The target was a putative phage metallopeptidase domain-containing protein.

Target sequence: MKFESAEDIQKRMRFIVEKTGLGYINPRKIICYRSFETSTRARARIWAFPKIWQDALKVEPHYIIEVISEKFDRLNQSEKDRTLIHELLHIPKNFSGALLPHRTKGRAINSRVIDYLYARLER

Starting nanobody sequence: QVQLQESGGGLVQAGGSLRLSCAASGSIRSIYGAGWYRQAPGKQRELVAVIFVVLTIYADSVKGRFTISRDNAKNTVYLQMDSLRPEDTAVYYCNALDQSIGGRSYWGQGTQVTVSS

Co-folded model of the target and the binder:
Amino acid sequence: MKFESAEDIQKRMRFIVEKTGLGYINPRKIICYRSFETSTRARARIWAFPKIWQDALKVEPHYIIEVISEKFDRLNQSEKDRTLIHELLHIPKNFSGALLPHRTKGRAINSRVIDYLYARLER
Amino acid sequence: QVQLQESGGGLVQAGGSLRLSCAASGSIRSIYGAGWYRQAPGKQRELVAVIFVVLTIYADSVKGRFTISRDNAKNTVYLQMDSLRPEDTAVYYCNALDQSIGGRSYWGQGTQVTVSS
Repeated sequence: MKFESAEDIQKRMRFIVEKTGLGYINPRKIICYRSFETSTRARARIWAFPKIWQDALKVEPHYIIEVISEKFDRLNQSEKDRTLIHELLHIPKNFSGALLPHRTKGRAINSRVIDYLYARLER
Repeated sequence: QVQLQESGGGLVQAGGSLRLSCAASGSIRSIYGAGWYRQAPGKQRELVAVIFVVLTIYADSVKGRFTISRDNAKNTVYLQMDSLRPEDTAVYYCNALDQSIGGRSYWGQGTQVTVSS
């Protein structure tokens, strides 16, 4: 497995947070990278910075968004944006360093919520 | 089993530089996170730098002078220490997190850094 910083994803993530009105997300605390030669079926995934280090270094919560190059880079821009929105929705409104589980109903991360947020990028 | 081996310590004049290495061997498959700790005589061990995937964070006391990095091909984490001060004198320990199994951590045996004025 190989990875590198993804400045293109970083910039796009910042744009998405601004346009969708996810104001509880601090884009400076979200670090984006691209991975290669991974065995996952996912297009992207989100990580939380380990709490033991957060506490020891007295830093605020941070999150990391990984895009899996072989699956993510071939997507069109709409699919890329929807994928990034999906990962951002795992971040709780209190920005606590926890990760919300994926759910199938109500206020869960689903295609309807993602479509609503995506529509805000088109203006 | 995982083995961590630190190297690169020694005696250096104030203002000088050292580069510490922490090489992992054995059954570790991915080092997603690693940290450098230090312990001066009579003091508690303190975390000075971490690397988690691509994210690097430093203690305020070393920010701007120390740089943590890694070579994924060699399963090795580095700590470049520039502008060294006598107060950086300590035993430096490497700690690695194995994210594949419940965040189990592994420690090296330490390397002495001595900064003379």

All structures and binding effects described here, however plausible, were computed rather than measured.

## Design 1

The predicted effect of Ser30→Gly in CDR1 and Ile57→Phe in CDR2 (numbered sequentially along the chain) was stronger binding. Neither residue at position 30 made steady contact with the target. Ile57 had rested against target Phe49, Leu57 and Val59, whereas Phe57 exchanged Leu57 for His62, and binder Leu55 lost target Phe49. An aromatic ring may have suited these neighbours, although the substitutions were not tested separately. Both were carried into the parent sequence.

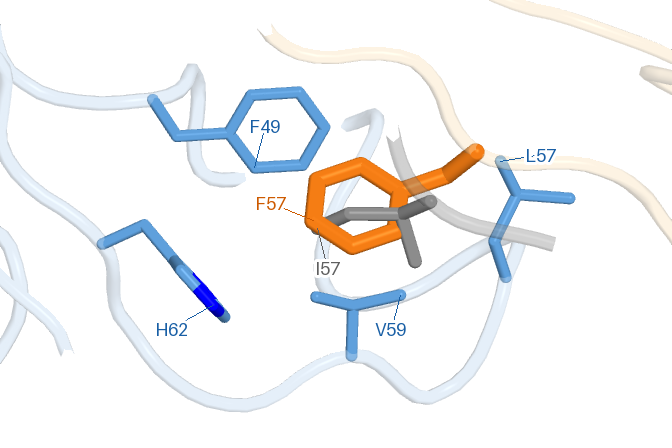
Ile57→Phe, with the old side chain in gray, the new one in orange and target Phe49, Leu57, Val59 and His62 in blue. Each close-up shows one of several predicted models, with close polar atoms joined by dashes; only those that persist from model to model count as bonds in the text.

## Design 2

Predicted binding strength for the Phe52→Tyr and Phe57→Trp variant was far lower than for the parent sequence. In CDR2, Tyr52 lost the contacts that phenylalanine had made with target Trp47 and Ala48, while Trp57 left target Phe49, Val59 and His62 for Leu57. The added hydroxyl and larger ring may have unseated the loop, despite a new hydrogen bond between binder Tyr32 and target Glu66. Neither substitution was kept.

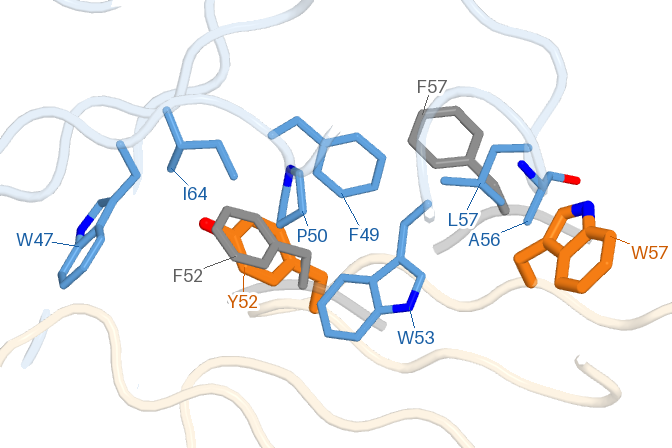
Phe52→Tyr and Phe57→Trp, with target Trp47, Phe49, Pro50, Trp53, Ala56, Leu57 and Ile64.

## Design 3

Ile51→Leu and Val54→Ile, both in CDR2, left predicted binding essentially unchanged. Position 51 only grazed target Trp53 before and after. Position 54 stayed against target Tyr33 and traded Phe3 for Ile31, plausibly an even exchange of hydrophobic surface. The parent sequence was retained.

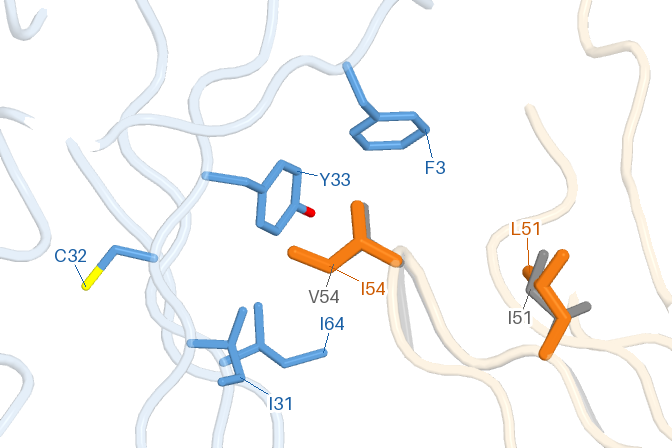
Val54→Ile and Ile51→Leu, with target Phe3, Ile31, Cys32, Tyr33 and Ile64.

## Design 4

Val50→Ile with Ile51→Arg seemed to hurt modelled binding severely. In CDR2, Val50 had lain against target Phe49, Trp53 and Leu57. The variant could not be placed reliably on the target, so its contacts were unknown. Crowding at position 50 or a charge at the formerly hydrophobic position 51 could have been responsible. Both were discarded.

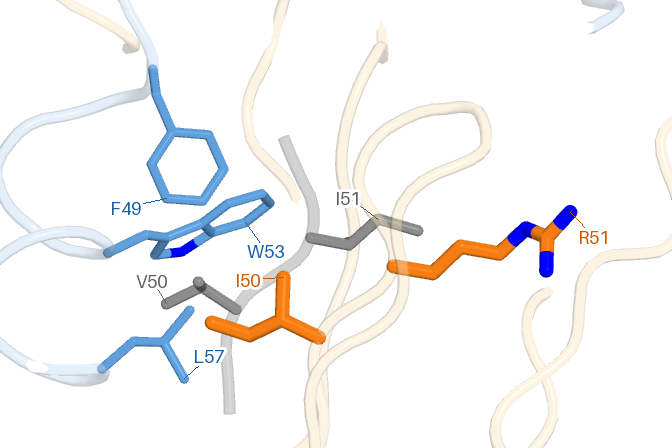
Val50→Ile and Ile51→Arg, with target Phe49, Trp53 and Leu57.

## Design 5

Gly33→Leu in CDR1 was a predicted improvement on the parent sequence. Glycine had scarcely reached target Trp53, whereas leucine lay against both Trp47 and Trp53, probably filling a hydrophobic gap beside the two rings. Binder Phe52 shifted from target Pro50 and Trp53 to His62 and Tyr63, binder Leu97 picked up Pro50, and binder Tyr37 lost its hydrogen bond to Trp53. Leu33 was carried forward.

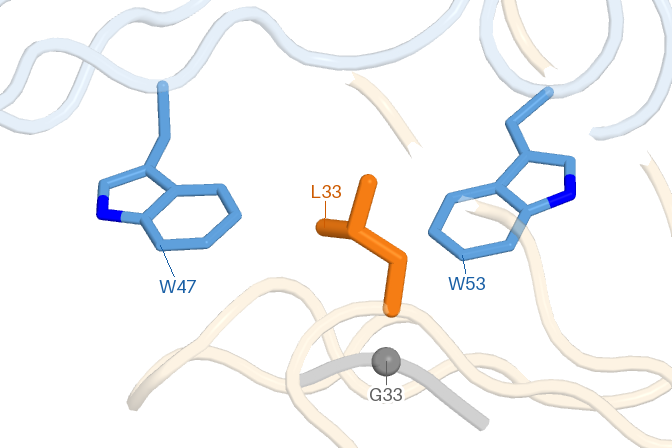
Gly33→Leu, with target Trp47 and Trp53.

## Design 6

For Gly35→Thr and Val50→Asp, the computed binding verdict was strongly unfavorable. Gly35 in CDR1 had made only marginal contact with target Trp53, and no dependable binding mode emerged for the variant. Aspartate would have brought a charge among target Phe49, Trp53 and Leu57, a likely penalty, although the added bulk of threonine may also have mattered. Neither was adopted.

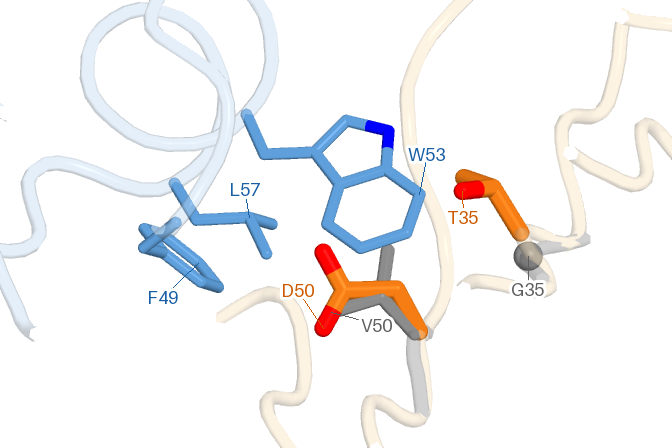
Val50→Asp and Gly35→Thr, superimposed on the parent's pose, with target Phe49, Trp53 and Leu57.

## Design 7

The predicted effect of Arg29→Ser and Phe57→Ile was much weaker binding. Arg29 in CDR1 had formed a salt bridge with target Glu37, despite lying near the like-charged Arg45, and Phe57 had touched target Phe49, Val59 and His62. The variant's placement was uncertain. Because the starting design had accommodated Ile57, losing the ring was perhaps only part of the explanation. The parent sequence stood.

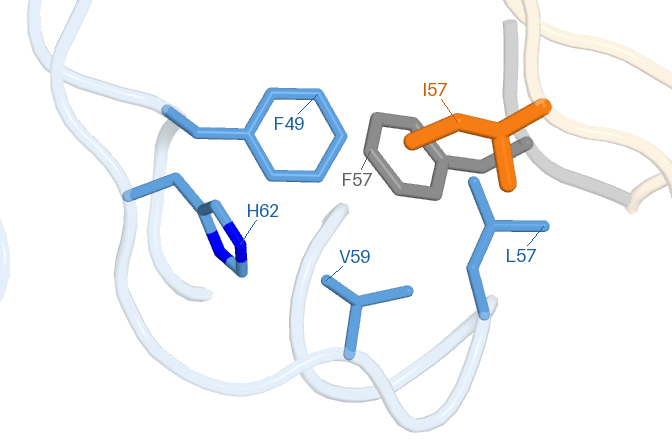
Phe57→Ile, with target Phe49, Leu57, Val59 and His62.

## Design 8

Modelled binding for the Phe57→Asn and Gln99→Glu variant appeared far weaker than for the parent sequence. Gln99 in CDR3 had hydrogen-bonded to the backbone of target Ile46 and Ala48 and touched Trp47 and Leu99. No reliable complex was obtained. Glutamate lacks the amide's hydrogen-bond donor and asparagine offers no aromatic surface, so either could have contributed. Both were dropped.

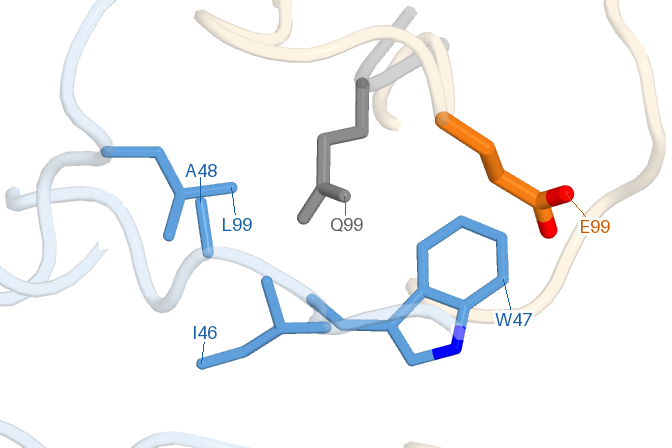
Gln99→Glu, with target Ile46, Trp47, Ala48 and Leu99.

## Design 9

Leu33→Trp weakened predicted binding to the target. Tryptophan kept the contact with target Trp47 but met Pro50 in place of Trp53. Binder Tyr32 lost target Trp47, and binder Phe52 lost His62 and Tyr63. Gains elsewhere, including the restored hydrogen bond from binder Tyr37 to Trp53, did not compensate. The indole was probably too large for the space that leucine filled, and Leu33 was retained.

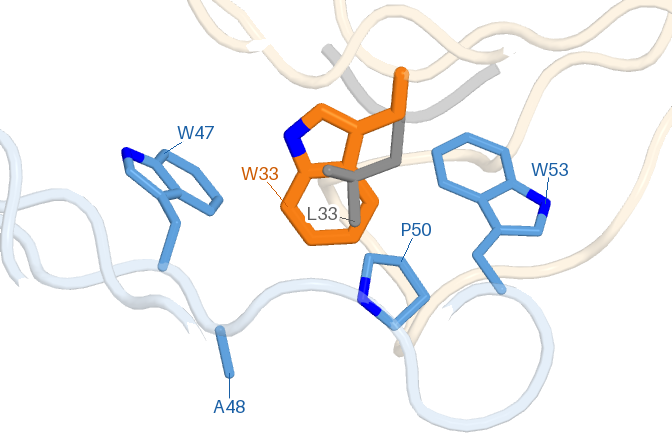
Leu33→Trp, with target Trp47, Ala48, Pro50 and Trp53.

## Design 10

Phe52→Ile with Val54→Ile seemed to hurt computed binding. Phe52 had spanned target Trp47, Ala48, Phe49, His62, Tyr63 and Ile64, whereas Ile52 reached only Phe49 and Trp53. Binder Leu33 and Val50 also lost target Trp47 and Phe49, respectively. Ile54 kept valine's contacts with target Phe3 and Tyr33, which pointed to the missing ring without isolating it as the cause. Neither substitution was kept.

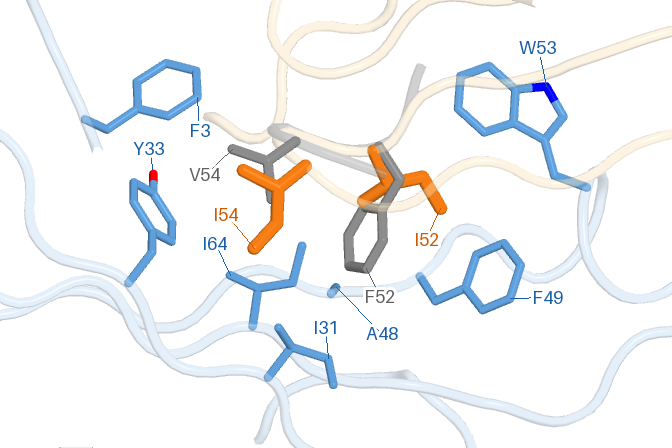
Phe52→Ile and Val54→Ile, with target Phe3, Ile31, Tyr33, Ala48, Phe49, Trp53 and Ile64.

## Design 11

Arg29→Gly with Phe57→Ile was a large predicted regression from the parent sequence. As in design 7, the arginine that paired with target Glu37 and the ring beside target Phe49, Val59 and His62 were removed together, and the binder had no well-defined placement. The similar results suggested that these losses mattered more than the choice of serine or glycine. The parent sequence was unchanged.

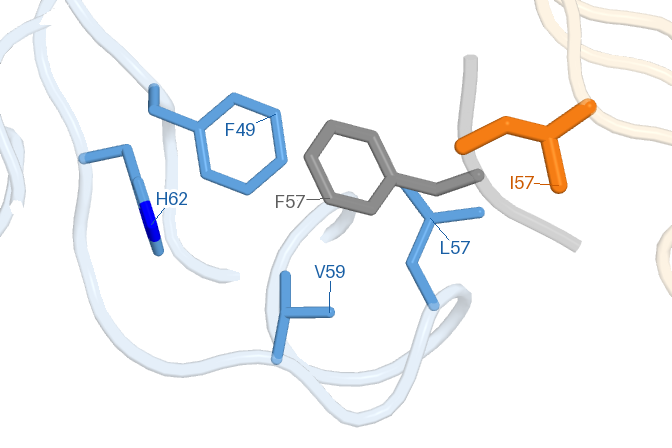
Phe57→Ile, with target Phe49, Leu57, Val59 and His62.

## Design 12

For Tyr32→Leu and Phe57→Tyr, the predicted binding verdict was favorable. In CDR1, Leu32 preserved the packing against target Met1, Phe3 and Trp47 but gave up a hydrogen bond to Arg45. Tyr57 kept the ring's contacts and added a hydrogen bond to target His62, which may have helped, although neither substitution was tested alone. Binder Leu97 gained target Ile52, while binder Val50 lost target Leu57. Both substitutions entered the parent sequence.

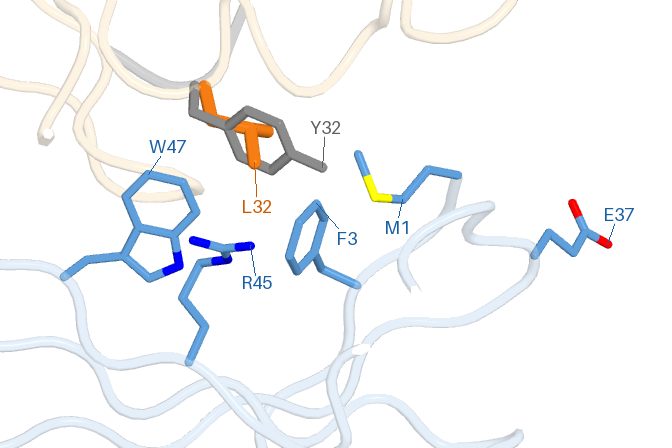
Tyr32→Leu, with target Met1, Phe3, Glu37, Arg45 and Trp47.

## Design 13

The computed effect of Gln99→Val was much weaker binding. The variant yielded no trustworthy complex, and here a single substitution was responsible. Valine's short, nonpolar side chain could not reproduce glutamine's hydrogen bonds to the backbone of target Ile46 and Ala48, suggesting that these bonds anchored CDR3. Gln99 was retained.

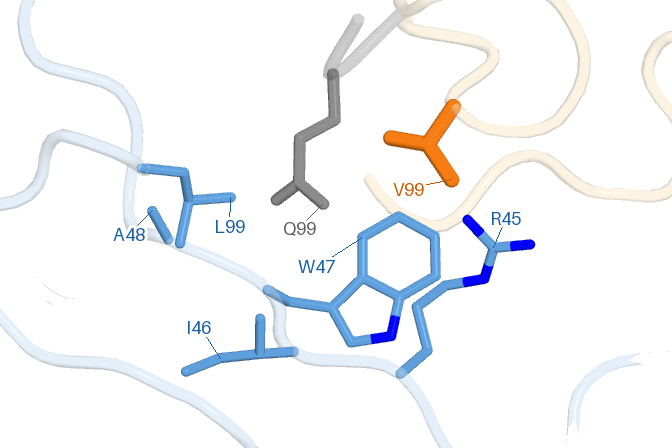
Gln99→Val, superimposed on the parent's pose, with target Arg45, Ile46, Trp47, Ala48 and Leu99.

## Design 14

Computed binding strength for the Ile51→Trp variant was far below that of the parent sequence. Ile51 had only brushed target Trp53 and the variant could not be positioned with confidence, so the contacts did not explain the result. This position usually faces the nanobody core, which might accept leucine but not tryptophan or arginine. The substitution was rejected.

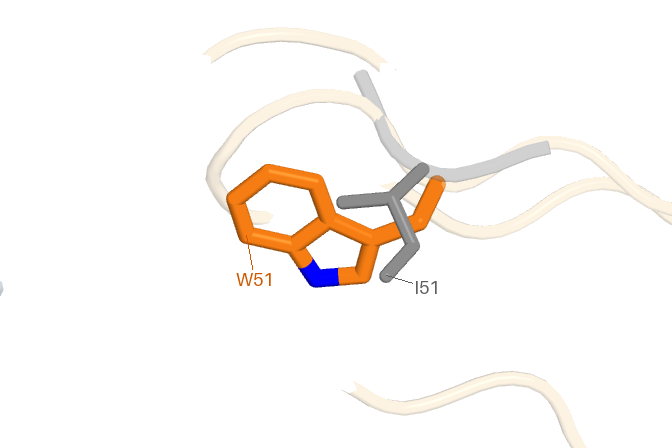
Ile51→Trp, superimposed on the parent's pose, with no target residue near enough to be drawn.

## Design 15

Arg29→Asn and Val50→Glu greatly weakened predicted binding. In this parent, Arg29 had touched target Met1 and formed its salt bridge with Glu66, while Val50 had rested on target Phe49 and Trp53. The variant's binding mode was unresolved. Losing the ion pair, burying a carboxylate against aromatic rings, or both could have accounted for the decline. Neither substitution was carried forward.

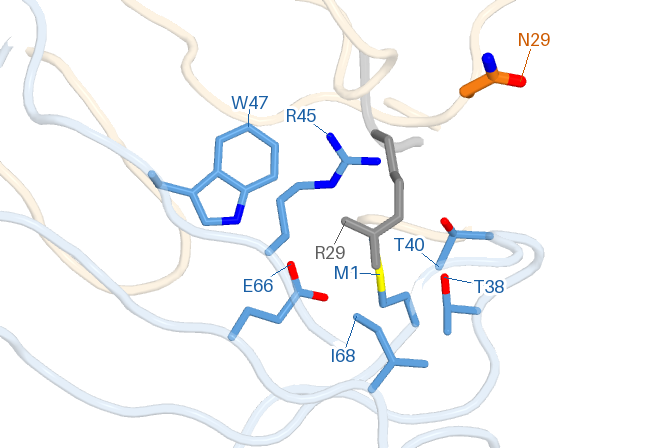
Arg29→Asn, superimposed on the parent's pose, with target Met1, Thr38, Thr40, Arg45, Trp47, Glu66 and Ile68.

## Design 16

Phe52→Ser with Val54→Ala seemed to hurt modelled binding badly. No convincing arrangement on the target was found. The smaller side chains presumably removed much of the hydrophobic surface that had covered target Trp47, Phe49 and Ile64 from position 52, and Phe3 and Tyr33 from position 54. The parent sequence was retained.

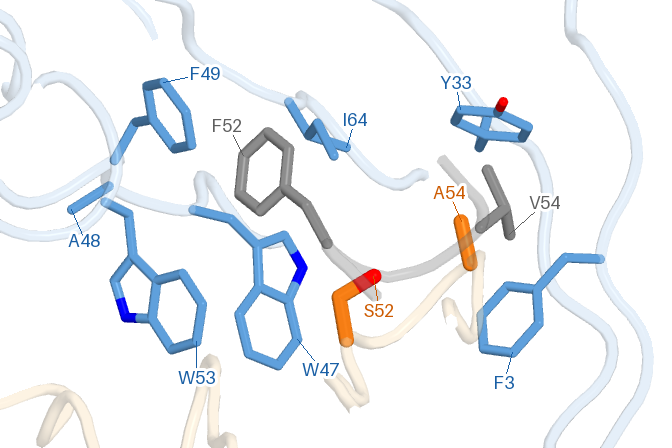
Phe52→Ser and Val54→Ala, with target Phe3, Tyr33, Trp47, Ala48, Phe49, Trp53 and Ile64.

## Final design and target preferences

Design 12 was the best overall and was predicted to bind far better than the starting nanobody, from which it differed by Ser30→Gly, Tyr32→Leu, Gly33→Leu and Ile57→Tyr. Its interface was modelled with confidence.

Final sequence: QVQLQESGGGLVQAGGSLRLSCAASGSIRGILLAGWYRQAPGKQRELVAVIFVVLTYYADSVKGRFTISRDNAKNTVYLQMDSLRPEDTAVYYCNALDQSIGGRSYWGQGTQVTVSS

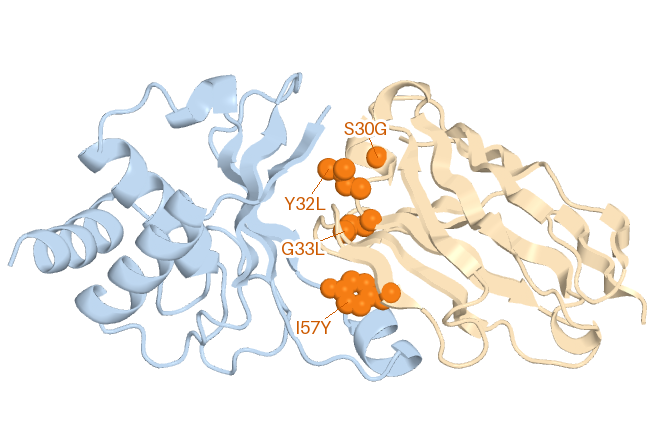
The final complex, with the target in pale blue, the binder in pale orange and the side chains that differ from the start as orange spheres.

The predictions favored a binder that covered the target's aromatic surface with well-sized hydrophobic side chains. Leucine at binder position 33, against target Trp47 and Trp53, was preferred to both glycine and tryptophan. The best design also kept phenylalanine at 52 and small aliphatic residues at 50 and 54, with Leu32, Leu47, Val53 and Leu97 extending the hydrophobic contact.

The favored polar groups had specific partners: binder Gln99 with the target backbone at Ile46 and Ala48, binder Tyr57 with target His62, and binder Arg29 with a target glutamate. The evidence for positions 29, 32, 50, 52, 54 and 57 came only from paired substitutions and was therefore less certain.

The predictions disfavored valine at 99 and tryptophan at 51, even though the latter position hardly met the target. They also went against variants that placed an acid at 50, removed Arg29, replaced Phe52, or exchanged the ring at 57 for tryptophan or a nonaromatic side chain.